Mutations in a minibinder against a mycobacterial DUF7882 protein

The target was a DUF7882 domain-containing protein from Mycobacteriaceae, possibly a single domain of it: MATLRCGEQDLPLTFTNEFLAHLQVAVHRRFAHAGGFFVTGTHPVSDGHEATVSYWLGPTTPLVFSYDIRNESGERIPPVTLDHEEIEAMLEAMDRPVGVHLTGEVWLTFRDRV

The starting binder was this 72-residue miniprotein: MVVLEINGKEYEVINVEKISEYRIILYLESDGKEKAAKVYLNDYNAQIHVNGEYYSLEAKLHRKLIKYIKSQ

Here is the predicted structure of the unmutated complex.
């Protein structure tokens, strides 16, 4: 499972290798010339209660990016091919007050045609 | 027809572009306008970038998305 650890805590957010690889490059570039930023997400915090939580990531925050190397079928997952437009989009997002925001209000519905 | 609802607004999924096993583009239509959603995949979730925001898809909805993509 792809994870991001901040200090001694894995962020209780779900990630993909694709997302984390772009985030890791964006973090490297940002910390070369700017300060920290927030990662904001919505997740359960007690007995099914959800909260939106902002996590501060700064140049002195110990960060560990952990990637999946095999899928559920045991096949090797290839290295991520970087999309440079996505890196720029993440850098732009890092300047927002909530930083990189993983919001939760998405639904997928199958419908018959009318 | 597959509808992606984001913050109460419905988008019809009108096309799918497969970049790799782990990356696709969904082409969405609402109000006569087309836009793209970039989707990052793995076996257990998806992360969607659209309208300048990132969304995480629940496991149940992720399985529905994978089934839809394979049918295209």
């Amino acid at each position: 499972m792809a994870t991001l650890r901040c200090g001694e805590q894995d962020l209780p957010l779900t990630f993909t290798n694709e997302f984390l690889a772009h985030l890791q490059v964006a973090v490297h570039r940002r910390f070369a010339h700017a300060g920290g930023f927030f990662v904001t997400g919505t997740h359960p915090v007690s007995d099914g209660h959800e909260a939106t939580v902002s996590y501060w990531l700064g140049p002195t925050t110990p960060l560990v990016f952990s990637y999946d190397i095999r899928n559920e079928s045991g096949e090797r997952i290839p290295p991520v091919t970087l999309d440079h437009e996505e890196i720029e989009a993440m850098l732009e997002a890092m300047d927002r007050p909530v930083g990189v925001h993983l919001t939760g209000e998405v639904w997928l519905t199958f419908r018959d045609r009318v | 027809m597959v509808v992606l609802e984001i913050n109460g607004k419905e988008y019809e999924v009108i096309n799918v572009e497969k970049i790799s096993e782990y990356r696709i583009i969904l082409y969405l239509e609402s109000d006569g306008k087309e836009k793209a959603a970039k989707v990052y995949l793995n076996d257990y979730n998806a992360q969607i970038h659209v309208n300048g925001e990132y969304y995480s898809l629940e496991a149940k909805l992720h399985r529905k998305l994978i089934k839809y993509i394979k049918s295209q």

The site had two main parts. On one side, the binder's first strand paired with the target's backbone between Glu105 and Arg111, while the binder's helix lay against target Trp107, Leu108 and Phe110. On the other, the binder's sheet covered a helical surface where target Phe19 and Met90 sat among the acidic Glu18, Asp83, Glu85 and Glu86. Binder loops also reached the target stretch from Asp68 to Pro78.

All structures and effects described here came from computation, and none was measured by experiment. Each mutant was made from, and compared with, the best design up to that point, called the parent sequence.

With Y40L + S56I introduced, the predicted affinity of the binder for the target fell. Binder Tyr40, on the fourth strand, had rested against target Thr16, Glu18, Phe19 and Glu86 and hydrogen-bonded to Glu86. Ser56, on the sixth strand, had only grazed target Thr14, Leu102 and Thr103. The mutant could not be placed reliably on the target. Leucine lacks both the reach and the hydroxyl of tyrosine, which made position 40 the likelier cause, although the bulkier Ile56 may have contributed.

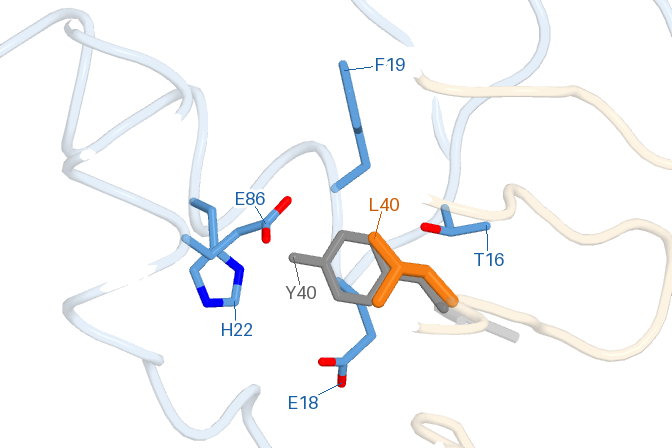
Y40L beside target Thr16, Glu18, Phe19, His22 and Glu86, with the old side chain in gray, the new one in orange and target residues in blue. Here and below, any dashes link polar atoms that lie close in one sampled model; the description keeps to bonds found in a majority of the models.

When introduced into this binder, Y22F was predicted to impair binding. Tyr22 projected from a binder loop onto target Glu18, Ile77 and Pro78. Phenylalanine retains the ring, yet no dependable model of the complex emerged. The hydroxyl may have suited this partly polar spot, but the parent's contacts did not show why it mattered.

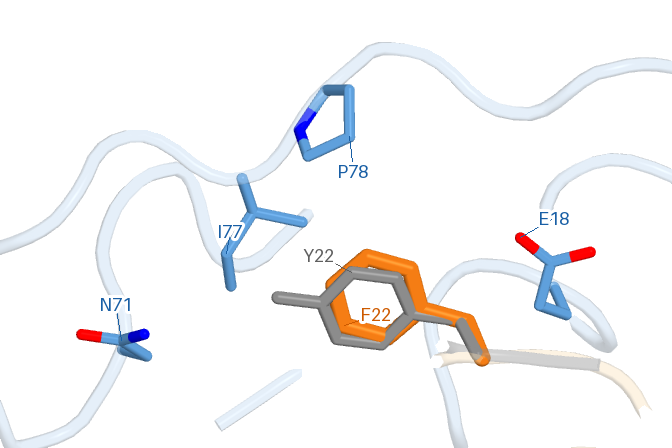
Y22F with target Glu18, Asn71, Ile77 and Pro78.

Set against the parent sequence, Q47D came out far worse in the calculation. From the binder's fifth strand, Gln47 had lain against target Phe15, Thr16 and Phe19, with hydrogen bonds to the backbone of Thr14 and Thr16 and to the Thr16 side chain. The mutant's binding mode was uncertain. Aspartate probably forced a charge against Phe19, where shedding its surrounding water would be costly.

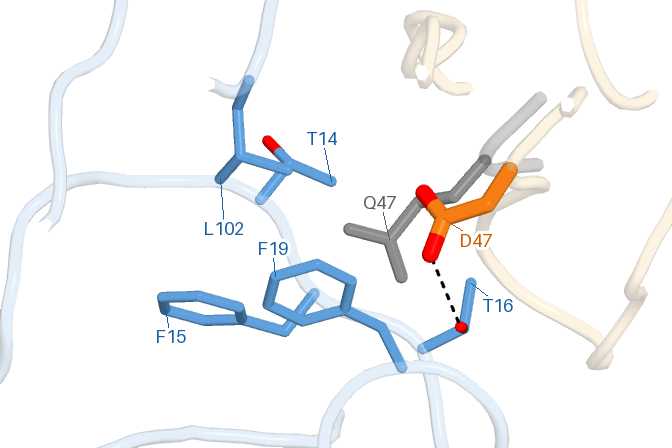
Q47D with target Thr14, Phe15, Thr16, Phe19 and Leu102.

The takeaway for I6V + Y44K was that predicted binding improved. Position 6, on the binder's first strand, only brushed target Glu105 as either isoleucine or valine. In a binder loop, Tyr44 had touched target Met1 and hydrogen-bonded to Asp68 and the Ala2 backbone. Lys44 instead lay against target Glu72 and formed a salt bridge with it. Since binder Asp43 also sat close to Glu72, the added positive charge may have offset that repulsion, though neither mutation was tested alone. This mutant became the parent sequence.

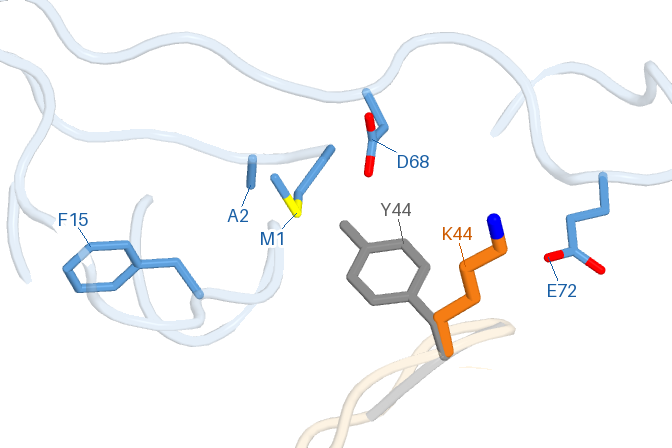
Y44K with target Met1, Ala2, Phe15, Asp68 and Glu72.

With L4D + Y68F introduced, modelled affinity dropped sharply. Binder Leu4, on the pairing strand, had contacted target Val106, and Tyr68, on the binder's helix, had leaned on target Phe110. No trustworthy arrangement was found for the mutant. Y68F preserved an aromatic ring, whereas L4D put a charge and a poor strand former into a hydrophobic junction. That made L4D the stronger suspect, without clearing its partner.

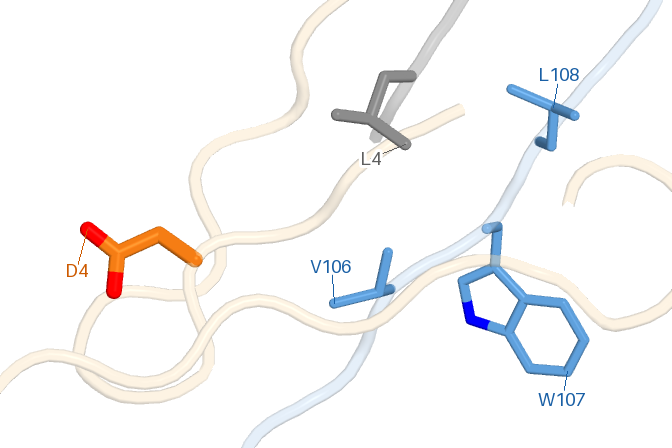
L4D, with the mutant laid onto the earlier design's pose, beside target Val106, Trp107 and Leu108.

Introduced by itself, E58D had essentially no effect on predicted binding. Neither glutamate nor aspartate at this binder loop position kept a steady contact with the target. Elsewhere, binder Lys64 gained a hydrogen bond to the target's Leu108 backbone. Binder Tyr22 and Tyr54 lost their hydrogen bonds to target Asn71 and Glu86, respectively, and binder Gln47 no longer rested on target Thr16. These shifts made little net difference, and the parent was retained.

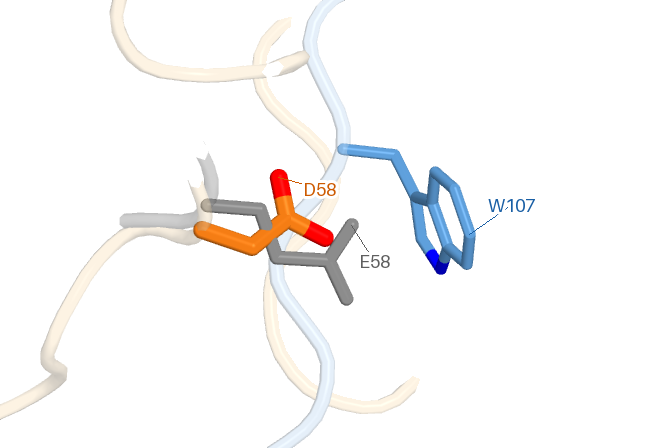
E58D with target Trp107.

Y22F, now made in the parent sequence carrying I6V + Y44K, was computed to be worse than that parent. Here binder Tyr22 also hydrogen-bonded to target Asn71. Phe22 kept the ring contacts with target Glu18, Ile77 and Pro78 but could not make that bond. Elsewhere, binder Asn45 gained a hydrogen bond to the target's Phe15 backbone, binder Glu53 engaged target His101, and binder Glu21 moved away from the like-charged target Glu75. None of this compensated, suggesting that the hydroxyl was useful in both backgrounds.

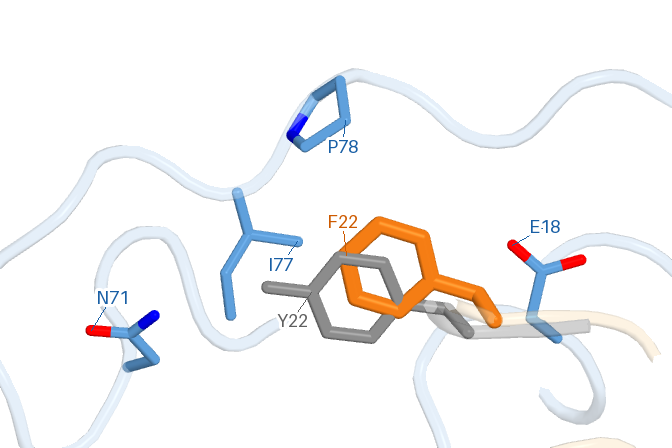
Y22F in the newer parent, with target Glu18, Asn71, Ile77 and Pro78.

For I48D, the upshot was a severe deterioration in predicted binding. Ile48, on the binder's fifth strand, had made only glancing contact with target Val106, so direct contacts did not explain why the complex became poorly defined. Neighboring side chains in a strand point opposite ways, and binder residues 47 and 49 faced the target. Ile48 therefore probably pointed into the binder's own core, where aspartate would be disruptive.

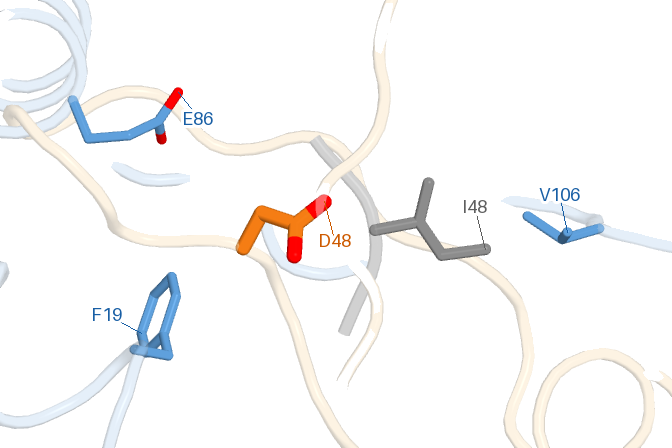
I48D, with the mutant superimposed on the earlier design's pose, beside target Phe19, Glu86 and Val106.

With L41E + D43Y in place, the expected affinity fell steeply. Binder Leu41, on the fourth strand, had scarcely met target Thr16. Asp43, in the following loop, had lain against target Glu72 and hydrogen-bonded to its backbone despite their like charges. The mutant did not settle into a credible complex. Glu41 may have destabilized the binder's fold, or tyrosine may have fitted the loop badly, and the two could not be separated.

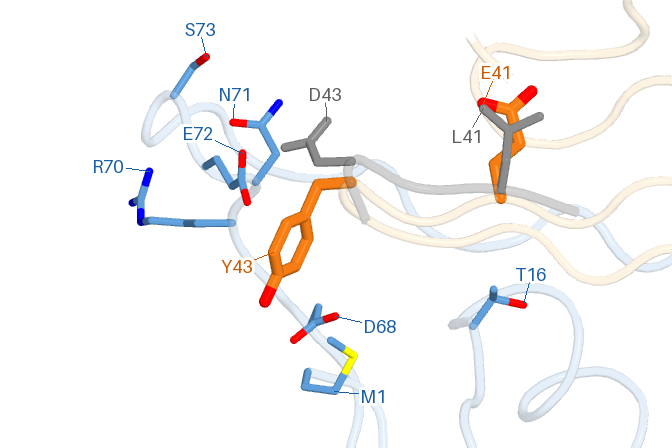
L41E + D43Y with target Met1, Thr16, Asp68, Arg70, Asn71, Glu72 and Ser73.

When introduced into the binder, I48S greatly impaired predicted binding. It removed the same isoleucine that had skimmed target Val106, and again the placement on the target was unreliable. Serine is uncharged, so charge alone could not account for both results at position 48. The loss of a large hydrophobic side chain supporting the binder's sheet fitted both.

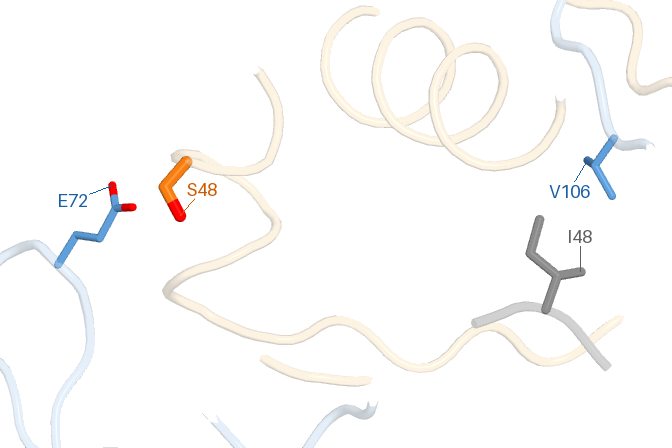
I48S, with the mutant laid onto the earlier design's pose, beside target Glu72 and Val106.

Relative to the parent sequence, E10Y + L65Y was predicted to be worse. Glu10, on the binder's second strand, had formed a salt bridge with target Arg111, which Tyr10 hardly reached. On the binder's helix, Tyr65 contacted target Leu108 as Leu65 had. Binder Val6 picked up a contact with target Val106, and binder Glu53 a hydrogen bond to target His101. The missing salt bridge was the most visible cost, although the larger ring at position 65 could also have been unfavorable.

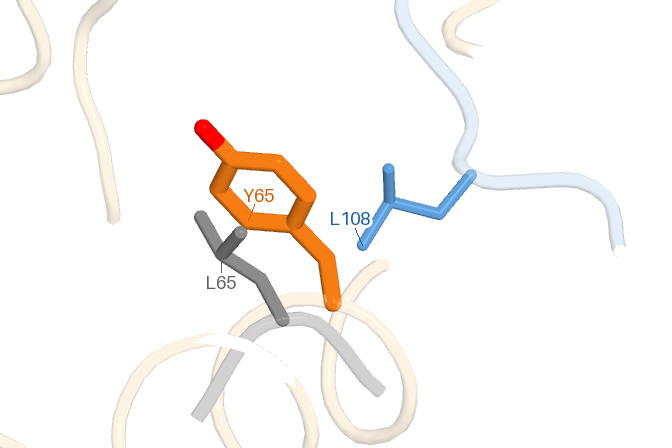
L65Y with target Leu108.

The result for M1F + L65R was that modelled binding deteriorated. Binder Met1 had paired with the backbone of target Arg111 and lain along Arg111 and Arg113, while binder Leu65 had covered target Leu108. The mutant's position on the target was unresolved. Arginine would bring charge to a hydrophobic contact, and phenylalanine is less adaptable than methionine, so either might have been responsible.

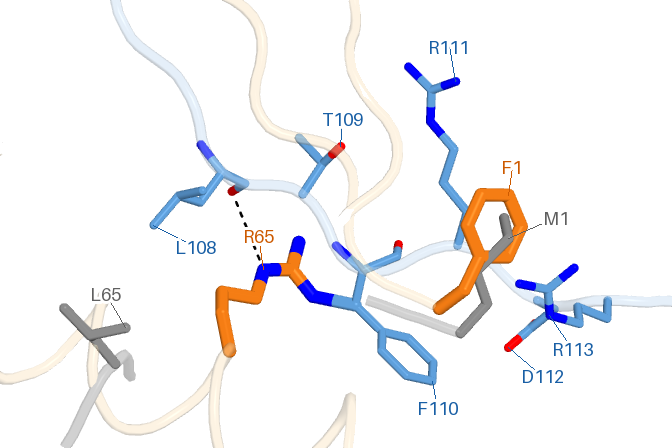
M1F + L65R with target Leu108, Thr109, Phe110, Arg111, Asp112 and Arg113.

With Y54V introduced, predicted affinity declined by a wide margin. From the binder's sixth strand, Tyr54 had reached target Phe19, Met90 and Leu102, hydrogen-bonded to Glu86, and paired through its backbone with Thr103. The valine mutant gave no convincing complex. Although valine suits a strand, it was probably too short to fill this hydrophobic patch.

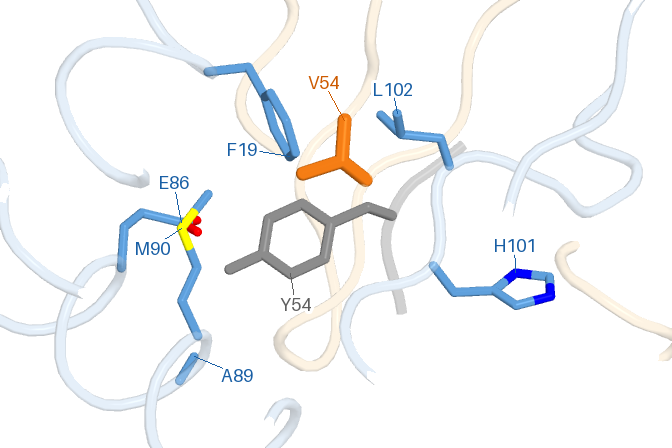
Y54V with target Phe19, Glu86, Ala89, Met90, His101 and Leu102.

Introduced at the same position, Y54F greatly improved predicted binding. Phe54 sat against target Phe19, Ala89 and Met90, giving up the Glu86 hydrogen bond and, in this model, the Leu102 contact and Thr103 pairing. Binder Tyr40 gained a contact with target His22, Lys44 with target Met1, and Asn45 a hydrogen bond to the target's Phe15 backbone, while binder Gln47 no longer rested on target Thr16. Together with Y54V, this suggested that the patch favored a ring, and that burying the hydroxyl cost more than its hydrogen bond returned. The mutant became the parent sequence.

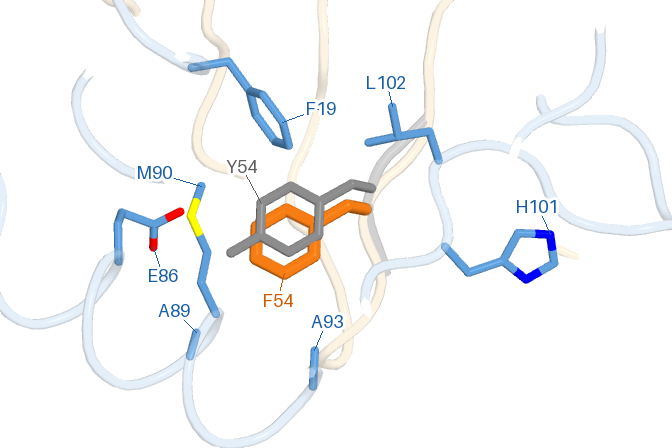
Y54F with target Phe19, Glu86, Ala89, Met90, Ala93, His101 and Leu102.

Compared with this parent, A46K was computed to be far worse. Ala46, on the binder's fifth strand, had been in only marginal contact with target Thr16, and the mutant could not be positioned with any certainty. The contacts offered no explanation. Like Ile48, Ala46 may have faced inward, leaving no room for a long, charged side chain.

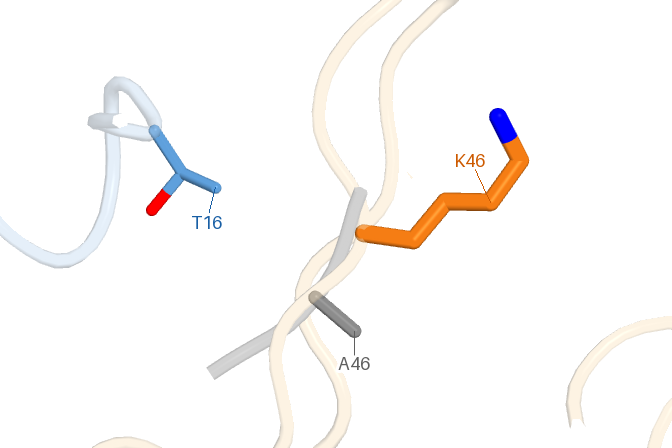
A46K with target Thr16.

The takeaway for Q47I + E58D was a gain in predicted binding. Binder Ile47 gave up the glutamine's hydrogen bonds to target Thr14 and Thr16 and its contact with Phe15, and nestled against Phe19 and Leu102. Binder residue 58 went from grazing target Trp107 to having no stable contact. Binder Phe54 recovered target Leu102 and the Thr103 pairing but left Ala89. Binder Asn42 met target Thr16, and Lys44 released target Met1. Because E58D alone had been neutral in an earlier parent, Q47I was the probable source of the gain. A preference for nonpolar packing here would also explain the Q47D result. Both mutations were kept.

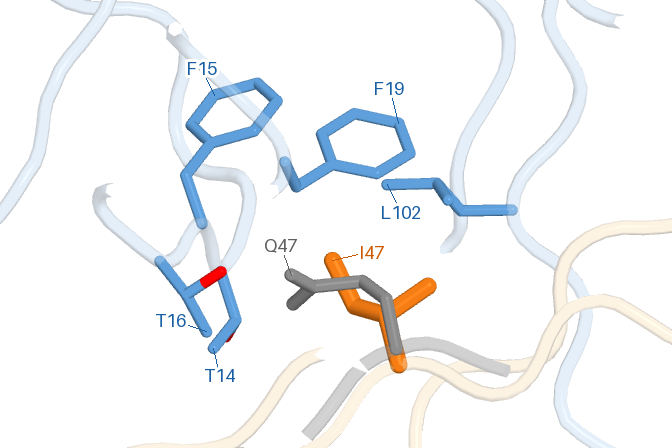
Q47I with target Thr14, Phe15, Thr16, Phe19 and Leu102.

This mutant was the best design overall, with a confidently modelled interface and predicted binding far better than at the start. It carried I6V + Y44K + Q47I + Y54F + E58D: MVVLEVNGKEYEVINVEKISEYRIILYLESDGKEKAAKVYLNDKNAIIHVNGEFYSLDAKLHRKLIKYIKSQ

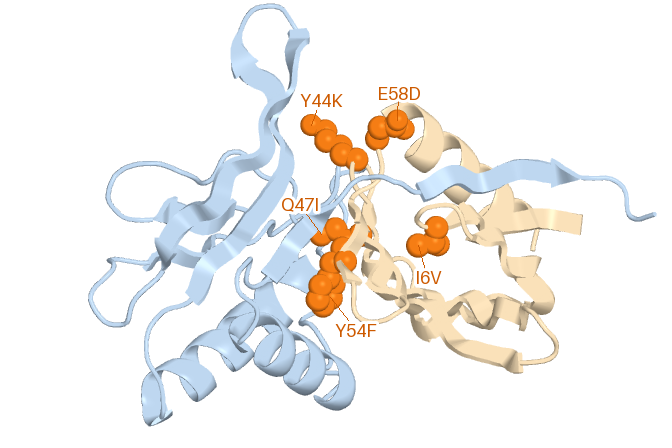
The whole final complex, with the target in pale blue, the binder in pale orange and side chains that differ from the start as orange spheres.

The predictions favored a binder that covered target Phe19, Met90 and Leu102 with nonpolar side chains: phenylalanine at position 54 and probably isoleucine at 47. Around that patch they favored polar partners, with binder Tyr40 and His49 bonding to target Glu86, Tyr22 to Asn71, and Arg23, Lys38 and Lys44 meeting the target's acidic residues. On the other side, they favored backbone pairing from binder positions 1, 3, 5 and 7, hydrophobic residues at 2, 4, 61, 65 and 68 against target Val106 to Phe110, and glutamate at 10 for target Arg111. Several of these preferences rested only on modelled contacts or paired mutations. The clearest things to avoid were a small side chain at 54, an acid at 47, loss of the hydroxyl at 22, and polar or charged replacements at 46 and 48, which made little contact with the target but probably supported the binder's fold.